Student: An arginine sits on a loop at this site, beside a surface otherwise made of helices. The target is an HPr domain-containing protein from Peribacillus, possibly just one domain of it: MNQTISSKLTFDKKLSMQQIMDLFEISKNYEGSIYFVCKNRVVEPERLSKLVSFMLTLEDCSDLKIMIEGPEVQAIMQKINECCAGSYVSEDKMDFVVHSNHKIKL

The starting binder is a nanobody, numbered sequentially along its chain: QVQLQESGGGLVQAGGSLRLSCAASRSISSFVTMNWYRQPPGMQRELVATITIDGSTYYADSVKGRFTISRDRARNTVYLQMNSLKPEDTGVYYCNALEYRPEYYEDYDYWGQGTQVTVSS

Folding the sequences together gives this model.
Amino acid sequence: MNQTISSKLTFDKKLSMQQIMDLFEISKNYEGSIYFVCKNRVVEPERLSKLVSFMLTLEDCSDLKIMIEGPEVQAIMQKINECCAGSYVSEDKMDFVVHSNHKIKL
Amino acid sequence: QVQLQESGGGLVQAGGSLRLSCAASRSISSFVTMNWYRQPPGMQRELVATITIDGSTYYADSVKGRFTISRDRARNTVYLQMNSLKPEDTGVYYCNALEYRPEYYEDYDYWGQGTQVTVSS
């Protein structure tokens, strides 16, 4: 079952290089899609270099939105939260959204 | 504008070693990452190794313990030392660099033309 969730993490510390590499490993091993959003920038961390660049340029952006679409979205969000532990001070979760082709046939 | 030029490819026997070089046309100090990719015959291009601006490294599982990425900032060059080569390491090896340009809020992605590595059994 494909699902979509989002969460907003408010950071008070930069992620370490190890945390960034761990985020990449989570994204590489996930069969769904993960998007990192700040202001007008969106990155899907398909490549380590893109994720590193995005994270190095976030110094003026404390609020990072994370959007996940695919299977087991709560488990993936928890892995991301654990990876970023100690670097963010708050999390605002959005309601769970079920992927739906729920159109009434006539 | 950055040009990347790979060199050091060639034919080598299994178990042998090669050292690839990637010379950049200007300072590499602004590159967030410098990377080596390879494209085996009939396969998609895959990441082999990364070195980040702070010197951290990442390796694909297939090459861990055998390949080493390094750089020489004075020569604006990135290296890939390849030891214990196997026939499955055969492919075209590409140098890649990513530069963040803050005035444009975007990354610039640079690729070399590639160098052939062939490992014979």
């Amino acid at each position: 079952m494909n699902q979509t969730i989002s969460s907003k993490l408010t950071f008070d510390k930069k992620l370490s290089m190890q945390q960034i590499m761990d985020l990449f490993e989570i994204s590489k091993n996930y069969e769904g899609s993960i998007y990192f959003v700040c202001k007008n920038r969106v990155v899907e961390p398909e490549r380590l270099s893109k994720l590193v660049s995005f994270m190095l340029t976030l110094e003026d952006c404390s609020d990072l939105k994370i959007m996940i679409e695919g299977p087991e979205v709560q488990a993936i969000m928890q892995k991301i939260n654990e990876c970023c532990a100690g670097s963010y001070v708050s999390e605002d979760k959005m309601d769970f959204v079920v992927h739906s082709n729920h159109k009434i046939k006539l | 504008q950055v040009q990347l030029q790979e060199s050091g490819g060639g034919l080598v026997q299994a178990g042998g070693s090669l050292r690839l070089s990637c010379a950049a046309s200007r300072s590499i100090s602004s590159f967030v990452t410098m990377n080596w990719y390879r494209q085996p015959p009939g396969m998609q291009r895959e990441l082999v190794a990364t070195i980040t601006i702070d010197g951290s490294t990442y390796y694909a599982d297939s090459v861990k313990g055998r390949f080493t990425i390094s750089r020489d900032r004075a020569r604006n060059t990135v290296y890939l030392q390849m030891n214990s080569l196997k026939p499955e390491d055969t492919g075209v090896y590409y140098c890649n660099a990513l530069e963040y340009r803050p005035e444009y809020y975007e990354d610039y992605d640079y690729w070399g033309q590639g160098t052939q590595v062939t490992v014979s059994s």

How does it meet that arginine?

Tutor: The target's Arg47 forms a salt bridge with the binder's Asp109 in CDR3 and a hydrogen bond with framework Tyr37. CDR1 and CDR2 rest against the helices. All structures and binding effects here are computed, with none measured.

Student: What does Tyr100Thr do in the binder's CDR3?

Tutor: It is predicted to impair binding. Tyrosine lies against the target's Arg41 and Thr57, and with threonine the complex has no reliable placement. The starting design may need the ring's reach.

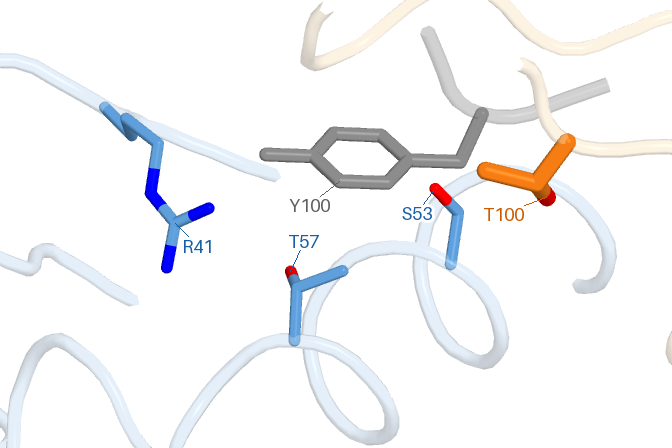
Tyr100Thr near the target's Arg41, Ser53 and Thr57, with the old side chain gray, the new one orange and target residues blue. Throughout, dashed lines are the polar contacts of just the one model drawn; the text goes by what most predictions agree on, which may be fewer bonds.

Student: And Tyr58Ser/Tyr100Asn?

Tutor: This pair is also predicted to impair binding. Tyr58, in CDR2, touches the target's Leu48, and Tyr100 covers its Arg41 and Thr57. Small polar groups offer less packing surface than these rings, though the variant's pose is too uncertain to show which loss matters.

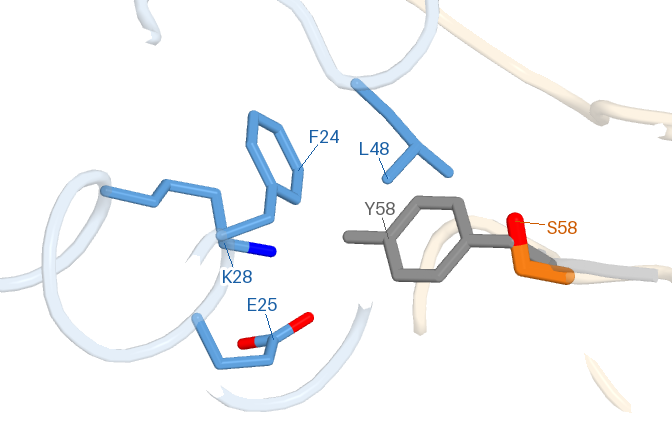
Tyr58Ser, overlaid on the earlier pose, near the target's Phe24, Glu25 and Leu48.

Student: What about Thr52Leu/Tyr105Trp?

Tutor: The prediction is impaired binding. The binder's Thr52 in CDR2 meets the target's Met17, while Tyr105 in CDR3 only grazes its Arg41. Both replacements are bulkier, but without a dependable pose, crowding is only a guess.

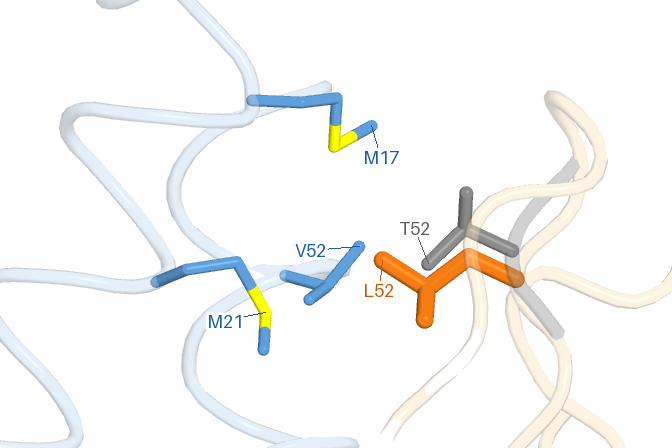
Thr52Leu beside the target's Met17, Met21 and Val52.

Student: How does Tyr100Phe/Asp109Arg fare?

Tutor: It is expected to impair binding, and no clear docking emerges. Phenylalanine keeps the ring at 100 and drops the hydroxyl. Arginine puts a positive charge where aspartate paired with the target's Arg47, so repulsion is plausible, though neither change is isolated.

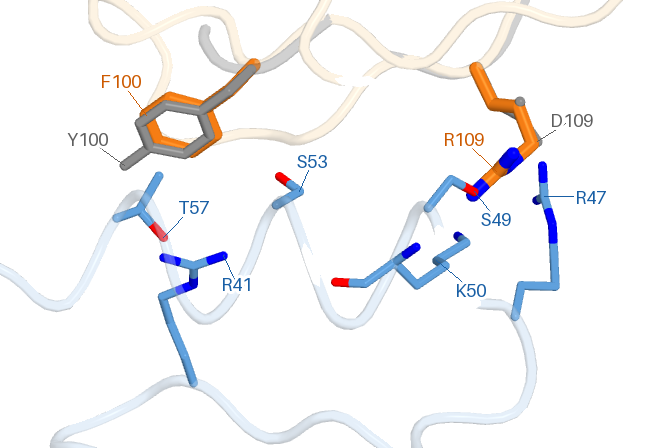
Tyr100Phe/Asp109Arg, overlaid on the earlier pose, near the target's Arg41, Arg47 and Thr57.

Student: And Thr33Pro/Asp109Ile?

Tutor: Together they are predicted to impair binding, leaving the arrangement unresolved. Thr33 in CDR1 sits against the target's Val52, and proline removes its hydroxyl and constrains the backbone. Isoleucine cannot form the salt bridge to the target's Arg47. Either could be responsible.

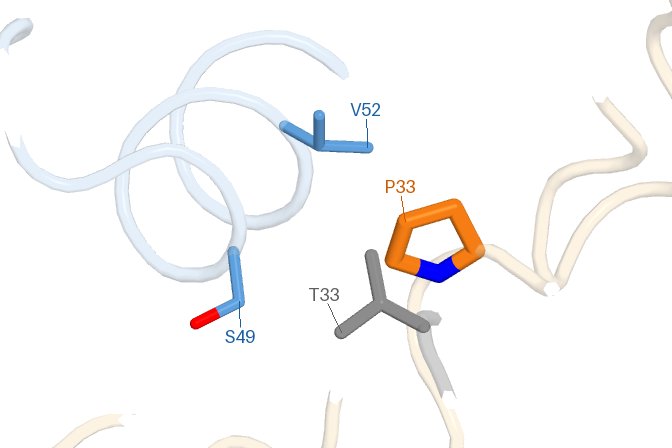
Thr33Pro beside the target's Ser49 and Val52.

Student: What happens with Leu98Arg?

Tutor: Binding is predicted to be impaired. This CDR3 leucine rests on the target's Ser49, and the arginine variant finds no convincing pose. A positive charge probably sits poorly so near the target's Arg47 and Lys50.

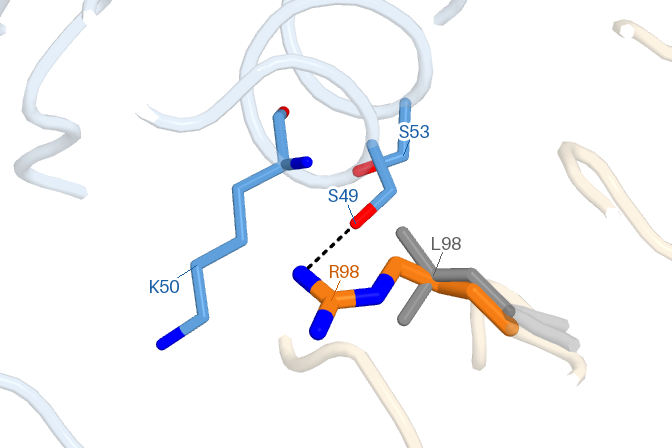
Leu98Arg beside the target's Ser49, Lys50 and Ser53.

Student: Next is Ser56Asn/Asn96Lys.

Tutor: That step is predicted to impair binding. Ser56 in CDR2 just brushes the target's Met17, as Asn96 in CDR3 does its Arg47. Lysine may be repelled by that arginine, but the new contacts are uncertain and the changes come together.

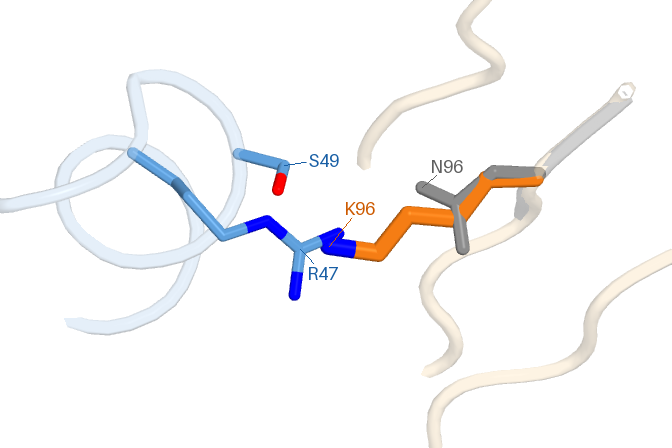
Asn96Lys, overlaid on the earlier pose, near the target's Arg47 and Ser49.

Student: What does Asp107Asn do?

Tutor: It is expected to impair binding. Asp107, in CDR3, hydrogen-bonds to the target's Ser53, and the variant cannot be placed with confidence. Asparagine has a similar size and can still hydrogen-bond, which suggests the negative charge matters, perhaps because the target's Arg41 and Lys50 are nearby.

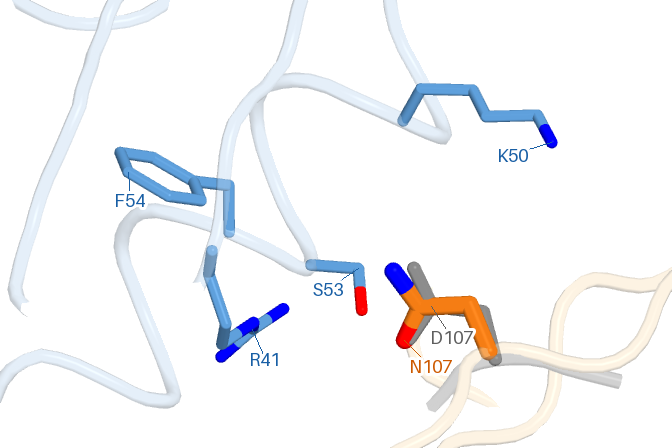
Asp107Asn, overlaid on the earlier pose, near the target's Arg41, Lys50 and Ser53.

Student: And Thr33Ser/Leu98Phe?

Tutor: Impaired binding is the prediction. Serine lacks a methyl group where Thr33 meets the target's Val52, and phenylalanine adds bulk where Leu98 meets its Ser49. With no trustworthy pose, the contacts do not say which is at fault.

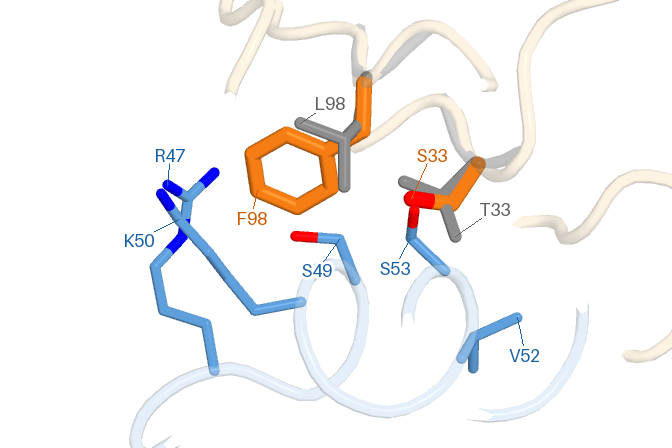
Thr33Ser/Leu98Phe, overlaid on the earlier pose, near the target's Arg47, Ser49 and Val52.

Student: How about Leu98Arg/Tyr105Trp?

Tutor: They are predicted to impair binding, again without a settled pose. Arginine in place of the leucine on the target's Ser49 is already unfavorable alone. A larger ring at 105, where tyrosine skims the target's Arg41, does not make up for it.

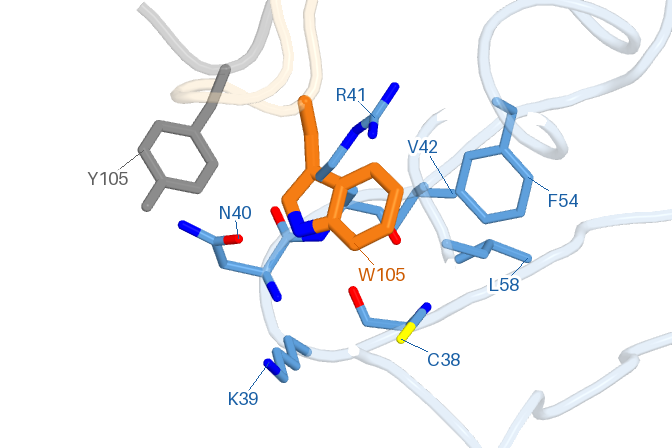
Tyr105Trp, overlaid on the earlier pose, near the target's Lys39, Arg41 and Phe54.

Student: What of Asp107Arg?

Tutor: It is predicted to impair binding. The acid that bonded to the target's Ser53 becomes a long, positive side chain, and the docking is uncertain. That fits a preference for negative charge here.

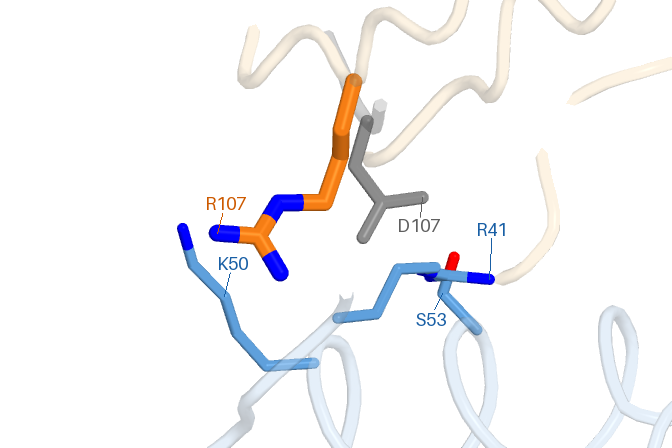
Asp107Arg, overlaid on the earlier pose, near the target's Arg41, Lys50 and Ser53.

Student: And Asp107Leu?

Tutor: This too is expected to impair binding, with no reliable pose. Leucine's side chain cannot hydrogen-bond to the target's Ser53. The amide, the base and the hydrocarbon all lack aspartate's carboxylate, which is the likeliest shared cause. The starting design is still the current lead.

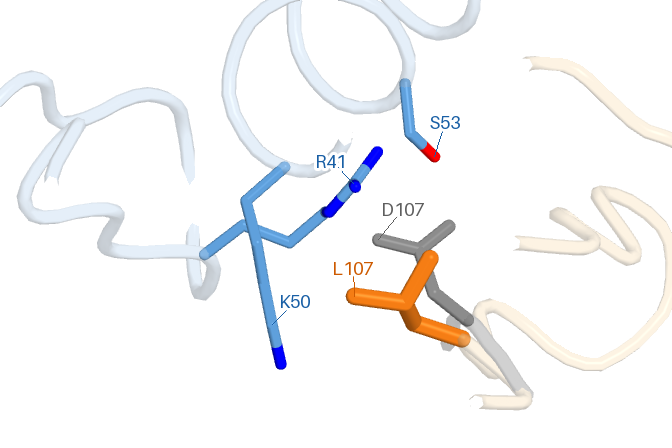
Asp107Leu, overlaid on the earlier pose, near the target's Arg41, Lys50 and Ser53.

Student: What does Asn96Asp/Leu98Phe do?

Tutor: It is predicted to improve binding greatly, and becomes the current lead. Where asparagine hardly reached the target's Arg47, Asp96 forms a salt bridge. Phe98 keeps leucine's contact with the target's Ser49 and spreads over Arg47, Lys50 and Ser53, a good use of a flat ring, which can lie along the stems of basic side chains.

The binder's Thr33 and Asn35 also gain hydrogen bonds to the target's Ser49, and Tyr58 reaches its Glu25, although Val32 loses its Leu56 contact. Since Leu98Phe fared worse alongside Thr33Ser, its effect seems to depend on its neighbors, and the credit belongs to the pair.

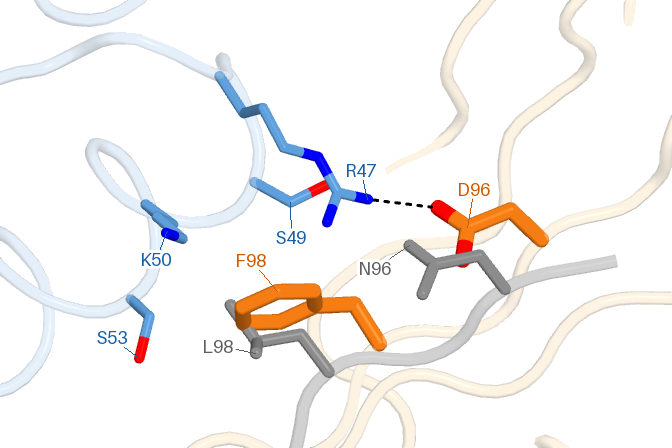
Asn96Asp/Leu98Phe beside the target's Arg47, Ser49, Lys50 and Ser53.

Student: From there, what about Asp96Asn/Phe98Asp?

Tutor: The prediction is that it impairs binding. Asn96 gives up the salt bridge to the target's Arg47 and only grazes Ser49. Asp98 pairs with the target's Lys50 and touches Ser53, but loses the ring's contacts with Arg47 and Ser49. The binder shifts, with CDR1 leaving the target's Ser49 and making new contacts with Leu56 and Thr57. The new salt bridge apparently cannot repay those losses.

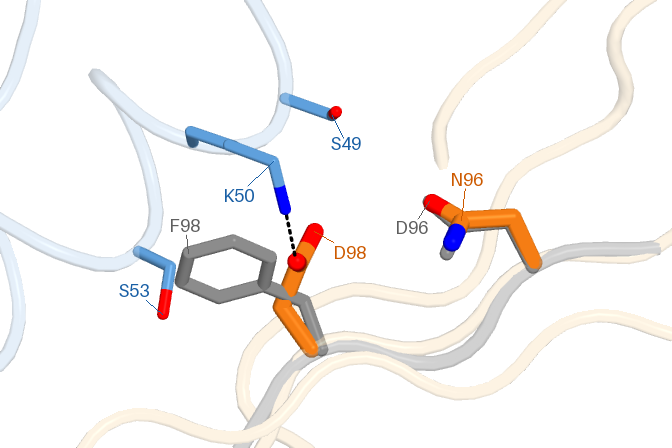
Asp96Asn/Phe98Asp, with the old binder overlaid on the new pose, near the target's Ser49, Lys50 and Ser53.

Student: What does Tyr100Thr do in the current lead?

Tutor: Predicted binding is essentially unchanged, and Tyr100 stays. The ring now rests only on the target's Thr57. Threonine keeps that contact and adds a hydrogen bond to its Ser53. The same change hurt the starting design, so an interface better anchored elsewhere may depend less on this ring.

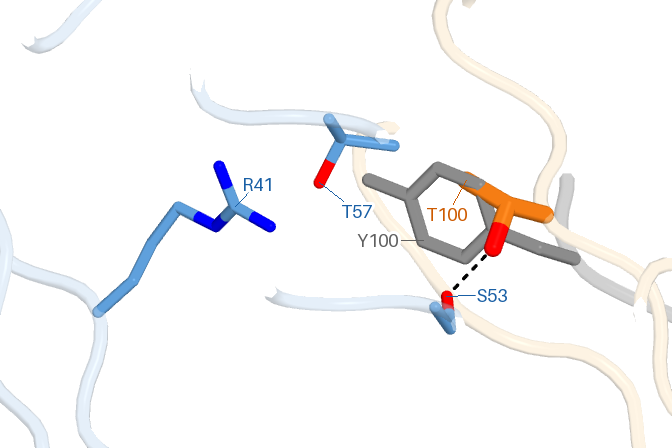
Tyr100Thr beside the target's Arg41, Ser53 and Thr57.

Student: And Asp54Ser/Tyr58Asn in CDR2?

Tutor: They are predicted to impair binding severely, and no credible pose remains. Asp54 only brushes the target's Met17, but Tyr58 by now covers its Met21, Phe24, Glu25 and Leu48 and hydrogen-bonds to Glu25. Asparagine is too small to span that largely hydrophobic patch, making it the likelier culprit, though it is not tested alone.

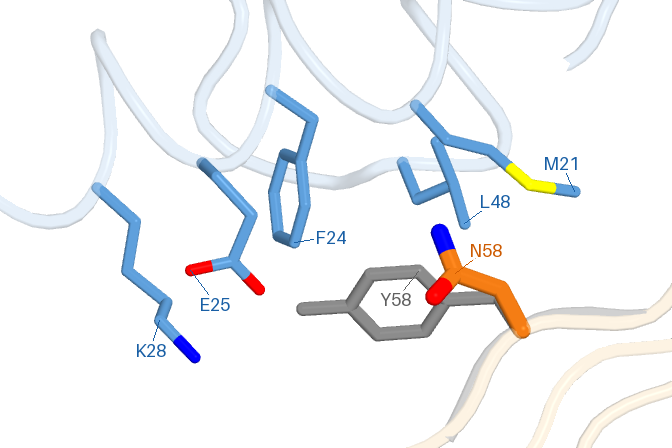
Tyr58Asn, overlaid on the earlier pose, near the target's Met21, Phe24, Glu25 and Leu48.

Student: How does Tyr58Trp/Glu106Lys fare?

Tutor: It is predicted to improve binding, and both changes enter the current lead. Tryptophan covers the same target residues with a broader ring and still hydrogen-bonds to Glu25. The binder's framework Leu47 also gains a contact with the target's Phe24. Position 106 in CDR3 has no persistent contact before or after, so the ring is the more plausible cause, but an effect of the charge reversal cannot be excluded.

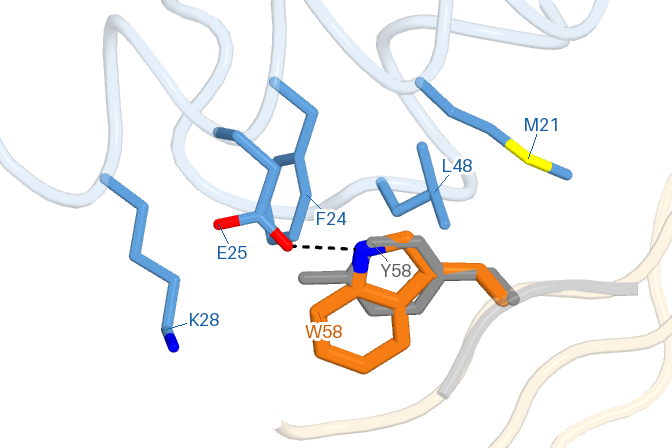
Tyr58Trp beside the target's Met21, Phe24, Glu25, Lys28 and Leu48.

Student: What happens with Val32Phe in CDR1?

Tutor: Binding is predicted to improve, giving a new current lead. Valine touched the target's Val52 and Ser53. Phenylalanine lets go of Val52 and lies along Ser53, Leu56 and Thr57, probably burying more of that helix. In CDR2, Ser56 gains a contact with the target's Met21, and Trp58 with its Lys28. This change comes alone, so it earns the credit.

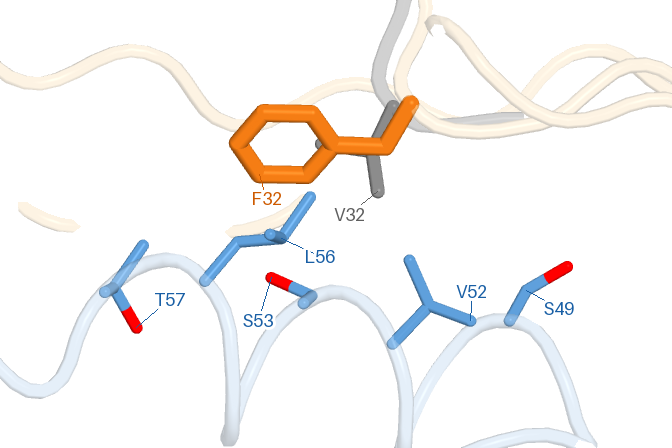
Val32Phe beside the target's Val52, Ser53, Leu56 and Thr57.

Student: And Thr52Val/Phe98Gln?

Tutor: That pair is expected to impair binding. The binder's new valine keeps the target's Met17 and adds the target's Val52, but Gln98 holds only Ser49 of the surface the ring covered. Tyr100 picks up the target's Ser53, while Tyr37 loses its hydrogen bond to Arg47, and Asp54 and Ser56 lose Met17 and Met21, respectively. Removing the ring is the likelier cause, though the two changes are not separated.

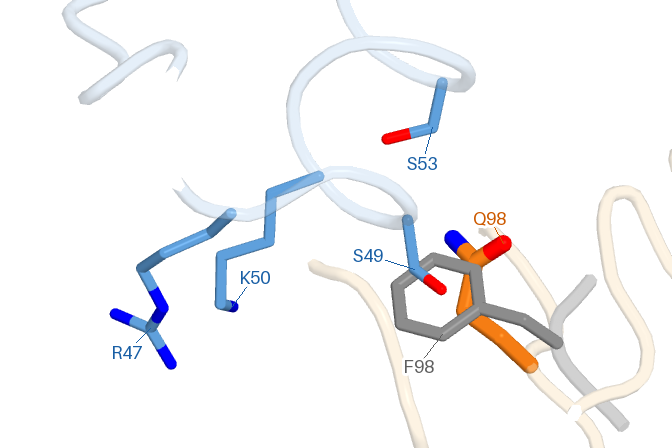
Phe98Gln beside the target's Arg47, Ser49, Lys50 and Ser53.

Student: Which design comes out best overall?

Tutor: The one carrying Val32Phe/Tyr58Trp/Asn96Asp/Leu98Phe/Glu106Lys. It is predicted to bind far better than the start, with a confidently modelled interface. Its sequence is: QVQLQESGGGLVQAGGSLRLSCAASRSISSFFTMNWYRQPPGMQRELVATITIDGSTWYADSVKGRFTISRDRARNTVYLQMNSLKPEDTGVYYCDAFEYRPEYYKDYDYWGQGTQVTVSS

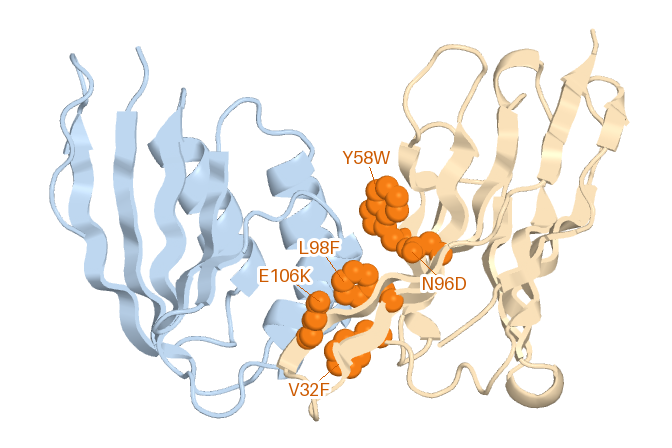
The whole final complex, with the target pale blue, the binder pale orange and side chains that differ from the start as orange spheres.

Student: So what does this target want from a binder?

Tutor: The predictions favor acids facing its basic region and rings on its helices. The binder's Asp96 and Asp109 pair with the target's Arg47, supported by Tyr37, and Asp107 bonds to the target's Ser53. Phe98 covers the target's Arg47, Ser49, Lys50 and Ser53, Phe32 reaches its Leu56 and Thr57, and Trp58 fills the patch around its Met21, Phe24 and Leu48 while bonding to Glu25. The binder's Thr33 and Asn35 supply hydrogen bonds to the target's Ser49, and position 100 accepts tyrosine or threonine once Asp96 and Phe98 are present.

They disfavor arginine at binder position 98 and loss of the acid at 107. On the weaker evidence of paired changes, they also argue against positive charge at 96, losing the acid at 109, and swapping the rings at 58 or 98 for smaller polar side chains.